Q: The target is a winged helix-turn-helix domain-containing protein from Halobacteriales, possibly a single domain of it: MNSEDLQQSDREILRELRKGRCTPAALTDWTNLSNQTIHNRLNVLVAAGHVEKIHKSGLYQLIDDPERLKEGQ

The starting binder is a nanobody: QVQLQESGGGLVQAGGSLRLSCAVSGSTSGINDMDWYRQAPGKQRELVASLLRGGFTDYADSVKGRFTITRDNAKNTVYLQMNSLKPEDTAVYYCHAYELLPSRPPGADEYWGQGTQVTVSS

Backbone model:
Amino acid sequence: MNSEDLQQSDREILRELRKGRCTPAALTDWTNLSNQTIHNRLNVLVAAGHVEKIHKSGLYQLIDDPERLKEGQ
Amino acid sequence: QVQLQESGGGLVQAGGSLRLSCAVSGSTSGINDMDWYRQAPGKQRELVASLLRGGFTDYADSVKGRFTITRDNAKNTVYLQMNSLKPEDTAVYYCHAYELLPSRPPGADEYWGQGTQVTVSS
Repeated sequence: MNSEDLQQSDREILRELRKGRCTPAALTDWTNLSNQTIHNRLNVLVAAGHVEKIHKSGLYQLIDDPERLKEGQ
Repeated sequence: QVQLQESGGGLVQAGGSLRLSCAVSGSTSGINDMDWYRQAPGKQRELVASLLRGGFTDYADSVKGRFTITRDNAKNTVYLQMNSLKPEDTAVYYCHAYELLPSRPPGADEYWGQGTQVTVSS
């Protein structure tokens, strides 16, 4: 998905994922987002290929930052 | 650039406790996250516990309430406290470090220790 497709909640989640791996519990503490919003947007970001769920218990990692400016190669 | 050395494994009776240690050395400034994995004979290596920045933790369902991951920053050491041990906890336990690269994920580096054997007798 493009940077234009991102909601503000996505930008808050991505901000934290740029600092390291996250759980929904940690994201609830680090953002003002509800648990439901965090889970919904993580699912969208995973489906779009930007975030990977590393462990079924809910450990997430950024793998392709939709806001990062791509190099020309 | 990062070296991990596990210790504290051994033989213990079911219901007992062990504390594993993972000494971290080398260029550790980029290390935010630390994990414990385990691998039983004939099985895939599985994530057991994770310590994230800000002190947040995550555990496999099979160990929740029994295992606790902690860190002593002064000693550059990560611990796994294992209580109420069961024979199914028998495995080689591996310390794992995850280093974010300055450029971008997924270029993060992973570091593994050599492992320490934990054997829980019934």

Where do they meet?

A: Numbering each chain sequentially, the binder's Asp33, Asp35, Leu52 and Tyr98 gather around target Arg21. Its CDR2 loop also reaches a helical patch containing target Glu16 and Trp30, and a loop at target Ser57. All structures and outcomes here are computed predictions, with no assay behind them.

Q: Binder Phe56 in CDR2 rests against target Ala26, Asp29 and Trp30, while Ser103 in CDR3 grazes target Arg68. Is Phe56Asn with Ser103Trp worth synthesizing for tighter binding?

A: No, it is predicted to bind worse, and has no reliable pose. Asparagine may cover that partly hydrophobic patch poorly, but the bulky tryptophan could also be responsible.

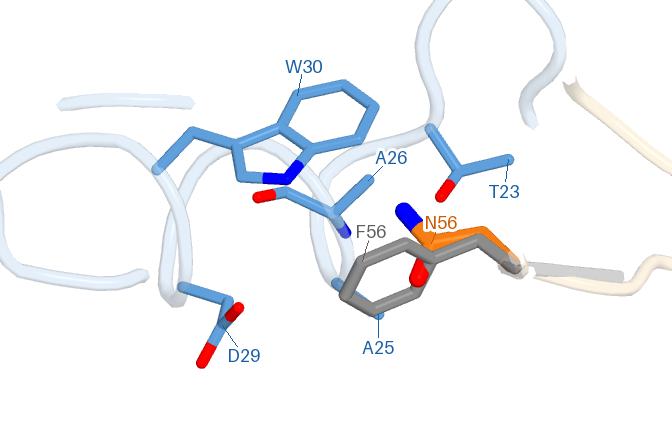
Phe56Asn overlaid on the earlier pose near target Ala26, Asp29 and Trp30, with the old side chain gray, the new one orange and target residues blue. Only one of the repeated predictions is pictured each time, with dashes for its possible hydrogen bonds; the description keeps to bonds found in a majority of the models.

Q: Binder Asp58 in CDR2 hydrogen-bonds to target Ser57. How does Asp58Phe alter recognition?

A: Predicted recognition improves, making this the best design so far. The ring lies against target Thr23, His55, Ser57, Gly58 and Leu59, and binder Asp61 now hydrogen-bonds to Ser57. Burying this broad surface probably outweighs the original polar contact.

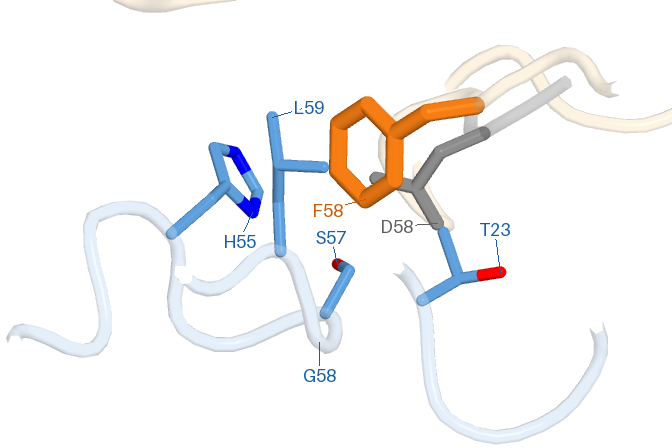
Asp58Phe with target Thr23, His55, Ser57, Gly58 and Leu59.

Q: Would Phe56Tyr, on the target's Trp30 patch, help or hurt alongside Pro106Ile, at a CDR3 position with no steady contact?

A: The pair is predicted to help, and both carry forward. Tyr56 keeps the ring's packing and adds a hydrogen bond to target Asp29. Ile106 reaches target Ile63, and binder Pro105 settles against target Leu62 and Asp65. Either mutation could supply the gain.

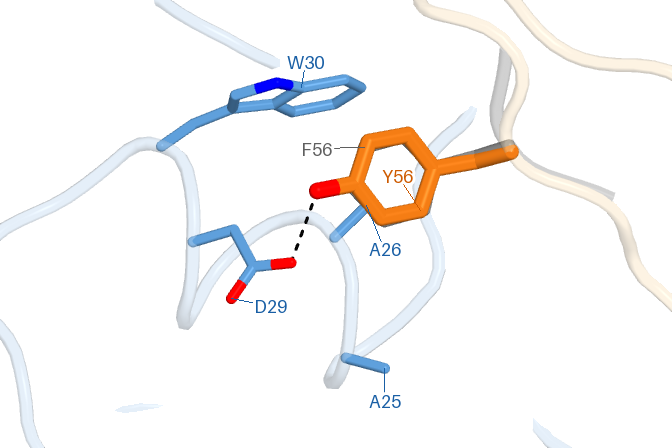
Phe56Tyr with target Ala26, Asp29 and Trp30.

Q: Binder Phe58 covers the surface around target Ser57, and Ile106 touches target Ile63. Does reverting them, with Phe58Asp and Ile106Pro, make a weaker binder?

A: Yes, far weaker in the prediction. Asp58 touches target Thr23 and hydrogen-bonds to His55 and Ser57, but binder Asp61 loses its bonds, and Pro106 only grazes target Gln61. Polar contacts seem a poor substitute for the lost packing.

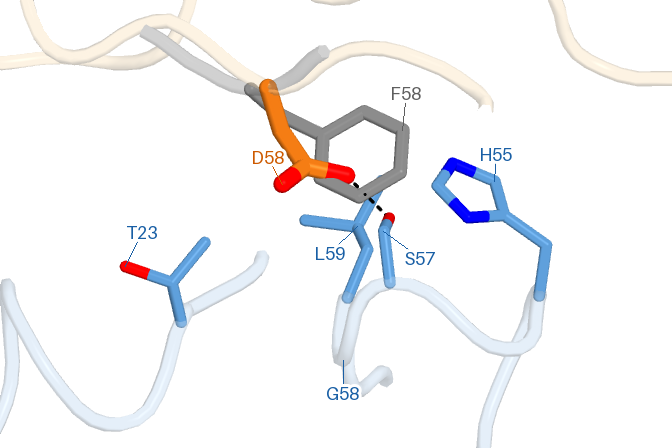
Phe58Asp with target Thr23, His55, Ser57 and Leu59.

Q: Binder Asp33 in CDR1 forms a salt bridge with target Arg21, and Tyr56 bonds to target Asp29. Is Asp33Ser with Tyr56Leu worth making?

A: No, predicted binding is far worse. Ser33 hardly reaches Arg21, and Leu56 keeps target Ala26 and Trp30 but loses Asp29. Two polar interactions disappear together, and either loss may matter.

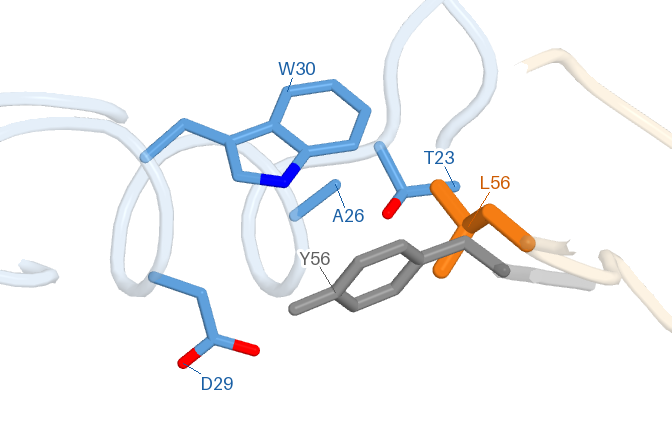
Tyr56Leu with target Ala26, Asp29 and Trp30.

Q: Binder Arg53 in CDR2 bonds to both the side chain and backbone of target Glu16, and lies against Lys19 and Trp30. Binder Tyr98 in CDR3 touches target Arg21 and hydrogen-bonds to Gln61. How do Arg53His and Tyr98His alter recognition?

A: Predicted recognition worsens greatly. His53 keeps the packing but loses Glu16, and His98 scarcely meets Gln61. Both histidines are probably too short to preserve those bonds.

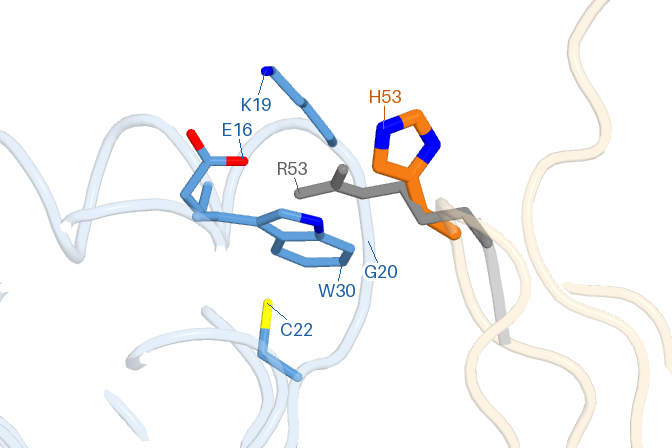
Arg53His with target Glu16, Lys19 and Trp30.

Q: Would Arg53Met, at the Glu16 salt bridge, help or hurt together with Tyr59Phe, where the binder's CDR2 brushes target Ser57?

A: They are predicted to hurt badly, leaving no dependable pose. Methionine is long and flexible but cannot form a salt bridge. That is the likelier cause, though Tyr59Phe is not tested separately.

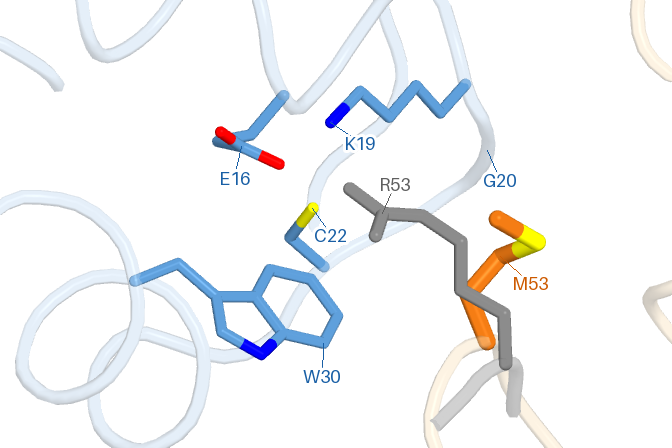
Arg53Met with target Glu16, Lys19 and Trp30.

Q: In CDR3, binder Arg104 skims target Arg68, and Ile106 meets target Ile63. Do Arg104Glu and Ile106Tyr weaken binding?

A: Predicted binding is roughly equivalent, so the best design so far stays. Glu104 still only skims Arg68, and Tyr106 rests on target Leu62 instead. An opposite charge apparently offers little when the side chains hardly meet.

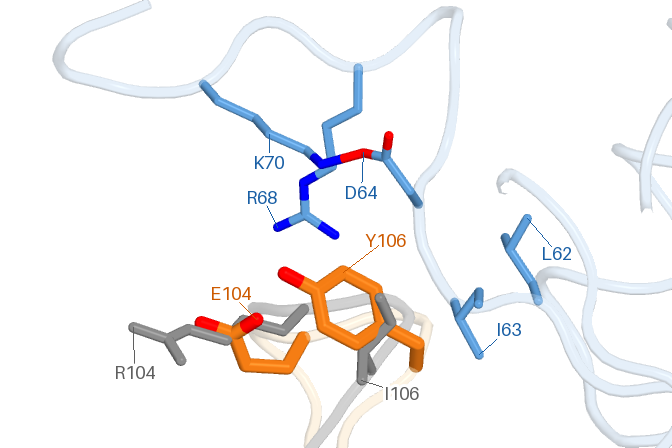
Ile106Tyr and Arg104Glu with target Leu62, Ile63 and Arg68.

Q: Binder Asp35 in CDR1 has a salt bridge to target Arg21, and Tyr98 touches Arg21 and Gln61. Is Asp35Tyr with Tyr98His worth synthesizing?

A: No, it is expected to bind far worse. Tyr35 packs against Arg21 and hydrogen-bonds to it, but the salt bridges from both binder positions 33 and 35 vanish. His98 also loses Gln61. The new ring may disrupt the acidic cradle around Arg21.

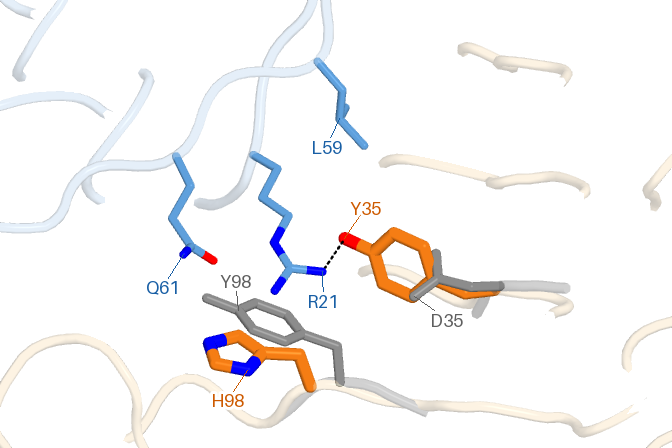
Tyr98His and Asp35Tyr with target Arg21, Leu59 and Gln61.

Q: In CDR1, binder Thr28 has no steady contact, while Asp33 pairs with target Arg21. How do Thr28Ile and Asp33Glu alter recognition?

A: Modelled recognition improves, and this becomes the best design so far. Glu33 keeps the salt bridge, adds a hydrogen bond to Arg21's backbone and touches target Gly20, although binder Pro105 leaves target Leu62 and Asp65. Ile28 makes no lasting contact, so glutamate's extra reach is the likelier explanation.

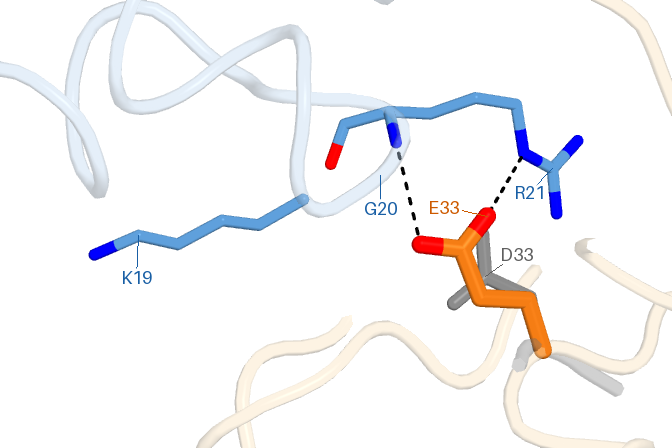
Asp33Glu with target Lys19, Gly20 and Arg21.

Q: Binder Ile106 now lies along target Leu62 through Asp65, and Asp35 still pairs with target Arg21. Would Asp35Thr with Ile106Val help or hurt?

A: Hurt, and greatly, by prediction. Thr35 barely reaches Arg21, Val106 keeps only target Ile63, and binder Tyr98 loses its bond to target Gln61. The missing charge is a plausible cause, but this variant cannot separate the mutations.

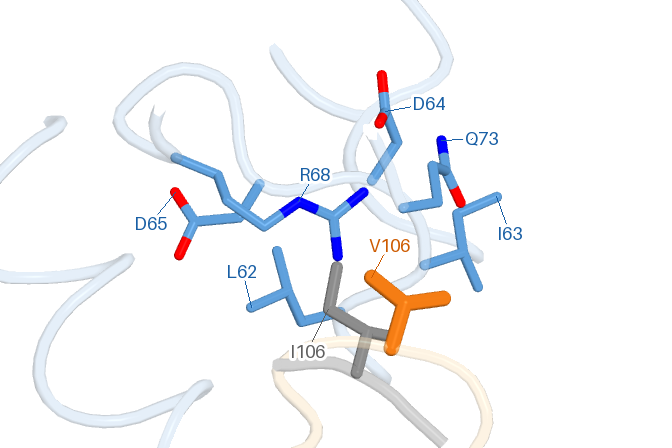
Ile106Val with target Leu62, Ile63, Asp64 and Asp65.

Q: Does Arg53Gly alone, at the residue spanning target Glu16, Lys19 and Trp30, make a weaker binder?

A: Yes, predicted binding is much weaker, and no convincing pose emerges. Glycine removes both the charge and the packing surface, and may loosen the loop too.

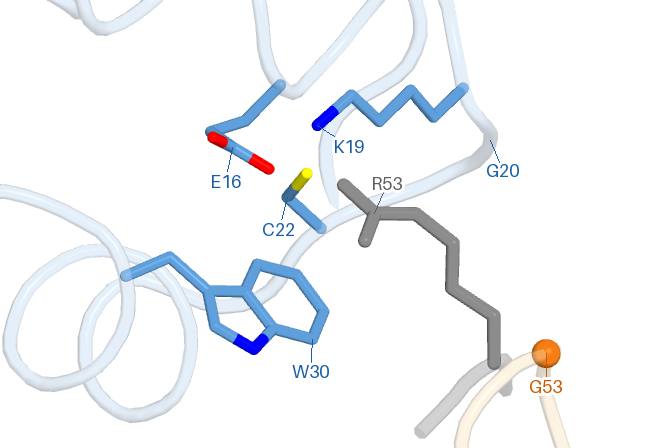
Arg53Gly overlaid on the earlier pose near target Glu16, Lys19 and Trp30.

Q: Binder Ser29 in CDR1 has no steady contact, and Ile106 lines target Leu62 through Asp65. Is Ser29Leu with Ile106Val worth making?

A: Probably not; predicted binding looks unchanged, and neither is kept. Leu29 stays clear of the target, and Val106 touches only Ile63. Valine thus seems tolerable, which points to Asp35Thr as the trouble in the earlier pairing.

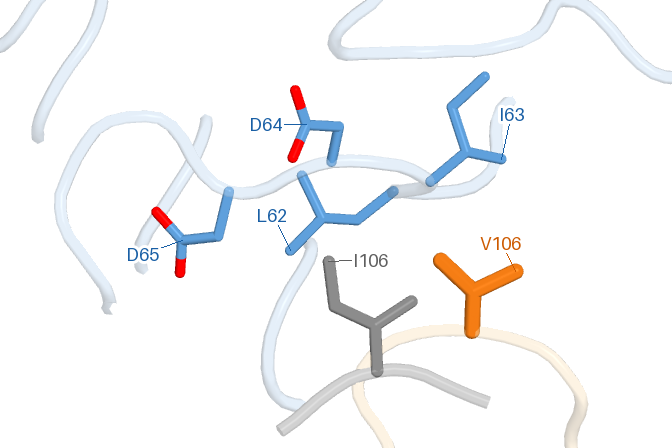
Ile106Val with target Leu62, Ile63, Asp64 and Asp65.

Q: Binder Tyr98 now both leans on target Gln61 and hydrogen-bonds to it. How does Tyr98Ile alter recognition?

A: Predicted recognition worsens sharply. Ile98 finds no steady contact, the pose shifts, and binder framework residue Leu47 loses its backbone hydrogen bond to target His55. Tyrosine's long ring and hydroxyl probably help hold the binder's orientation.

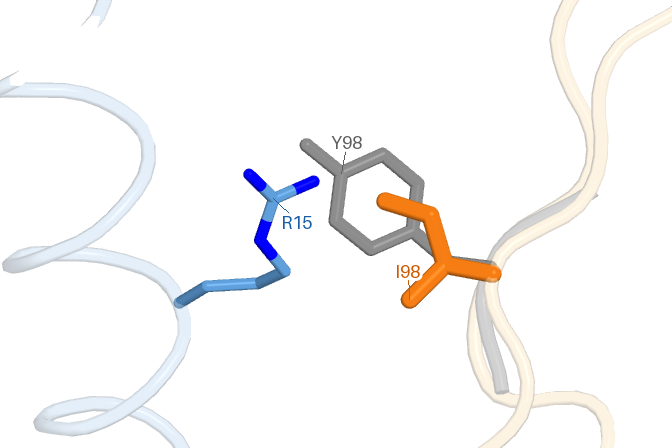
Tyr98Ile near target Arg15, with the old binder overlaid on the new pose.

Q: In CDR1, binder Gly30 has no steady contact, and Glu33 engages target Gly20 and Arg21. Would Gly30Ser with Glu33Asp help or hurt?

A: The pair is predicted to hurt. Asp33 keeps the salt bridge but loses Gly20 and the bond to Arg21's backbone. That supports the value of glutamate's length, though Ser30 could also affect the loop's shape.

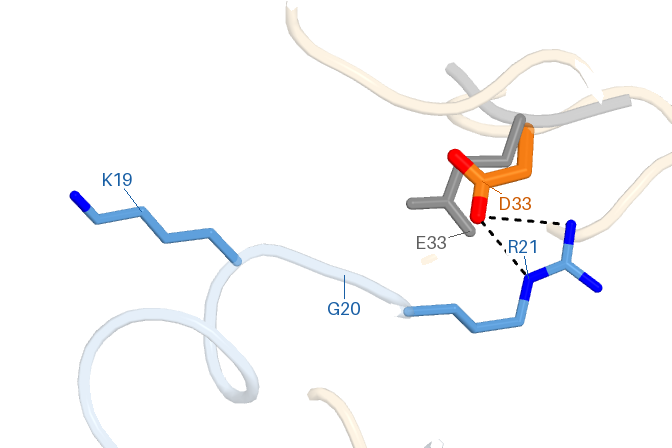
Glu33Asp with target Lys19, Gly20 and Arg21.

Q: Does Asp35Thr by itself, at the other salt bridge to target Arg21, weaken binding?

A: Yes, greatly in the prediction, with no trustworthy pose. This isolates position 35 and suggests that a neutral hydroxyl cannot replace its negative charge, even with binder Glu33 present.

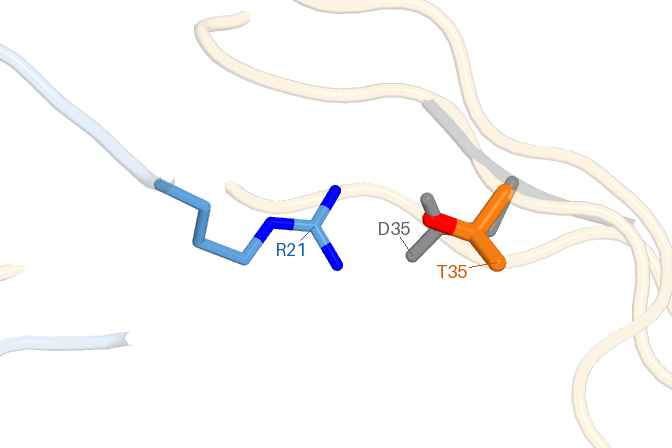
Asp35Thr overlaid on the earlier pose near target Arg21.

Q: Binder Arg53 pairs with target Glu16, and Phe58 covers the surface around target Ser57. Is Arg53Asn with Phe58Leu worth synthesizing?

A: No, it is expected to bind far worse, and its placement is uncertain. Asparagine lacks arginine's reach and charge, while leucine offers less surface than a ring. Either could contribute.

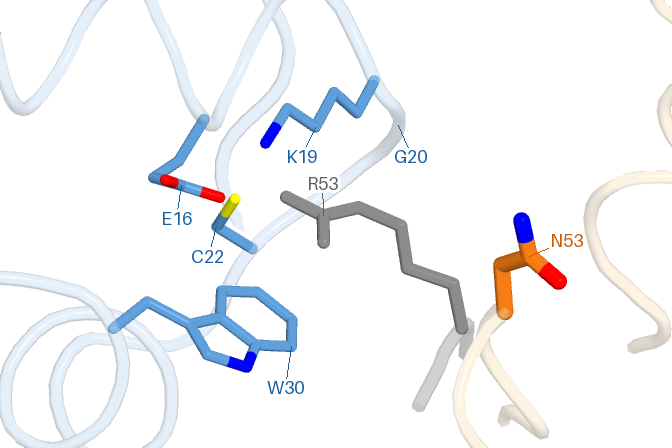
Arg53Asn overlaid on the earlier pose near target Glu16, Lys19 and Trp30.

Q: Binder Tyr56 sits on target Ala26, Asp29 and Trp30, and Phe58 spans target Thr23 and the Ser57 loop. How do Tyr56Ile and Phe58Leu alter recognition?

A: Computed recognition is far worse. Ile56 loses Asp29, and Leu58 retains only Ser57. Hydrogen bonds from binder Leu47 and Asp61 go too. Hydrophobicity alone appears insufficient, with ring shape probably mattering at one or both positions.

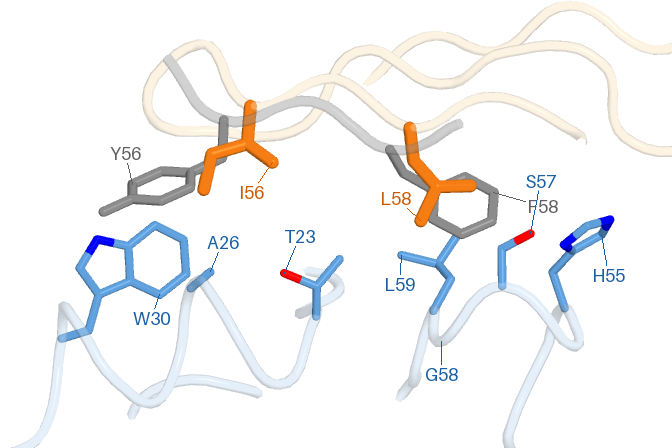
Phe58Leu and Tyr56Ile with target Thr23, Ala26, Trp30 and Ser57.

Q: Would Arg53Tyr, where the binder meets target Glu16, Lys19 and Trp30, help or hurt?

A: It is predicted to hurt severely, with no credible pose. Tyrosine is large and can hydrogen-bond, but like the other replacements here, it lacks arginine's sustained positive charge for Glu16.

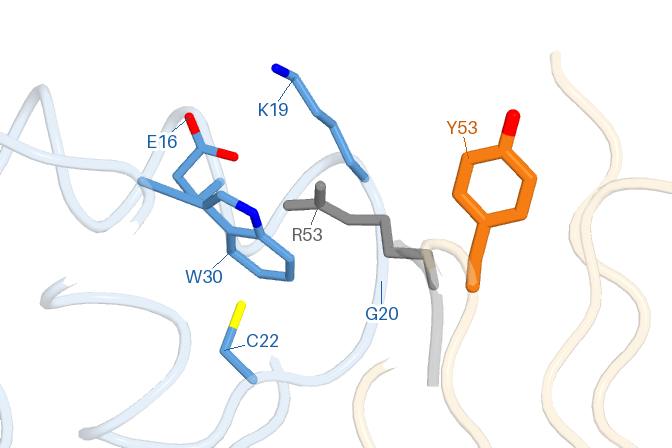
Arg53Tyr overlaid on the earlier pose near target Glu16, Lys19 and Trp30.

Q: Which design is best overall?

A: The one carrying Thr28Ile, Asp33Glu, Phe56Tyr, Asp58Phe and Pro106Ile. It is predicted to bind far better than the start, with moderate confidence in its interface. Its sequence is: QVQLQESGGGLVQAGGSLRLSCAVSGSISGINEMDWYRQAPGKQRELVASLLRGGYTFYADSVKGRFTITRDNAKNTVYLQMNSLKPEDTAVYYCHAYELLPSRPIGADEYWGQGTQVTVSS

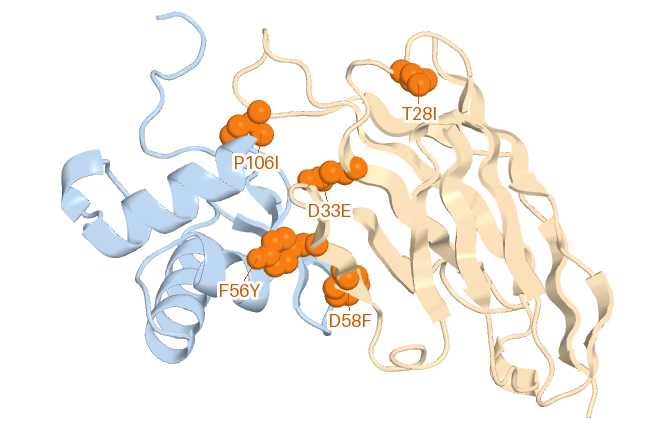
The final complex, with the target pale blue, the binder pale orange and side chains that differ from the start as orange spheres.

Q: What does this target want from a binder?

A: The predictions favor complementary charges: binder Glu33 and Asp35 around target Arg21, and binder Arg53 against target Glu16, despite the like charge of target Lys19 nearby. They also favor aromatic residues, with binder Phe58 over the target's Ser57 loop, Tyr56 on the target's Asp29 and Trp30, and Tyr98 reaching target Gln61.

Binder Ile106 adds packing near target Ile63, but that position appears more forgiving, accepting valine or tyrosine in the pairs tried. The predictions argue against removing the charges at binder positions 33, 35 and 53, or trading those aromatic rings for smaller side chains.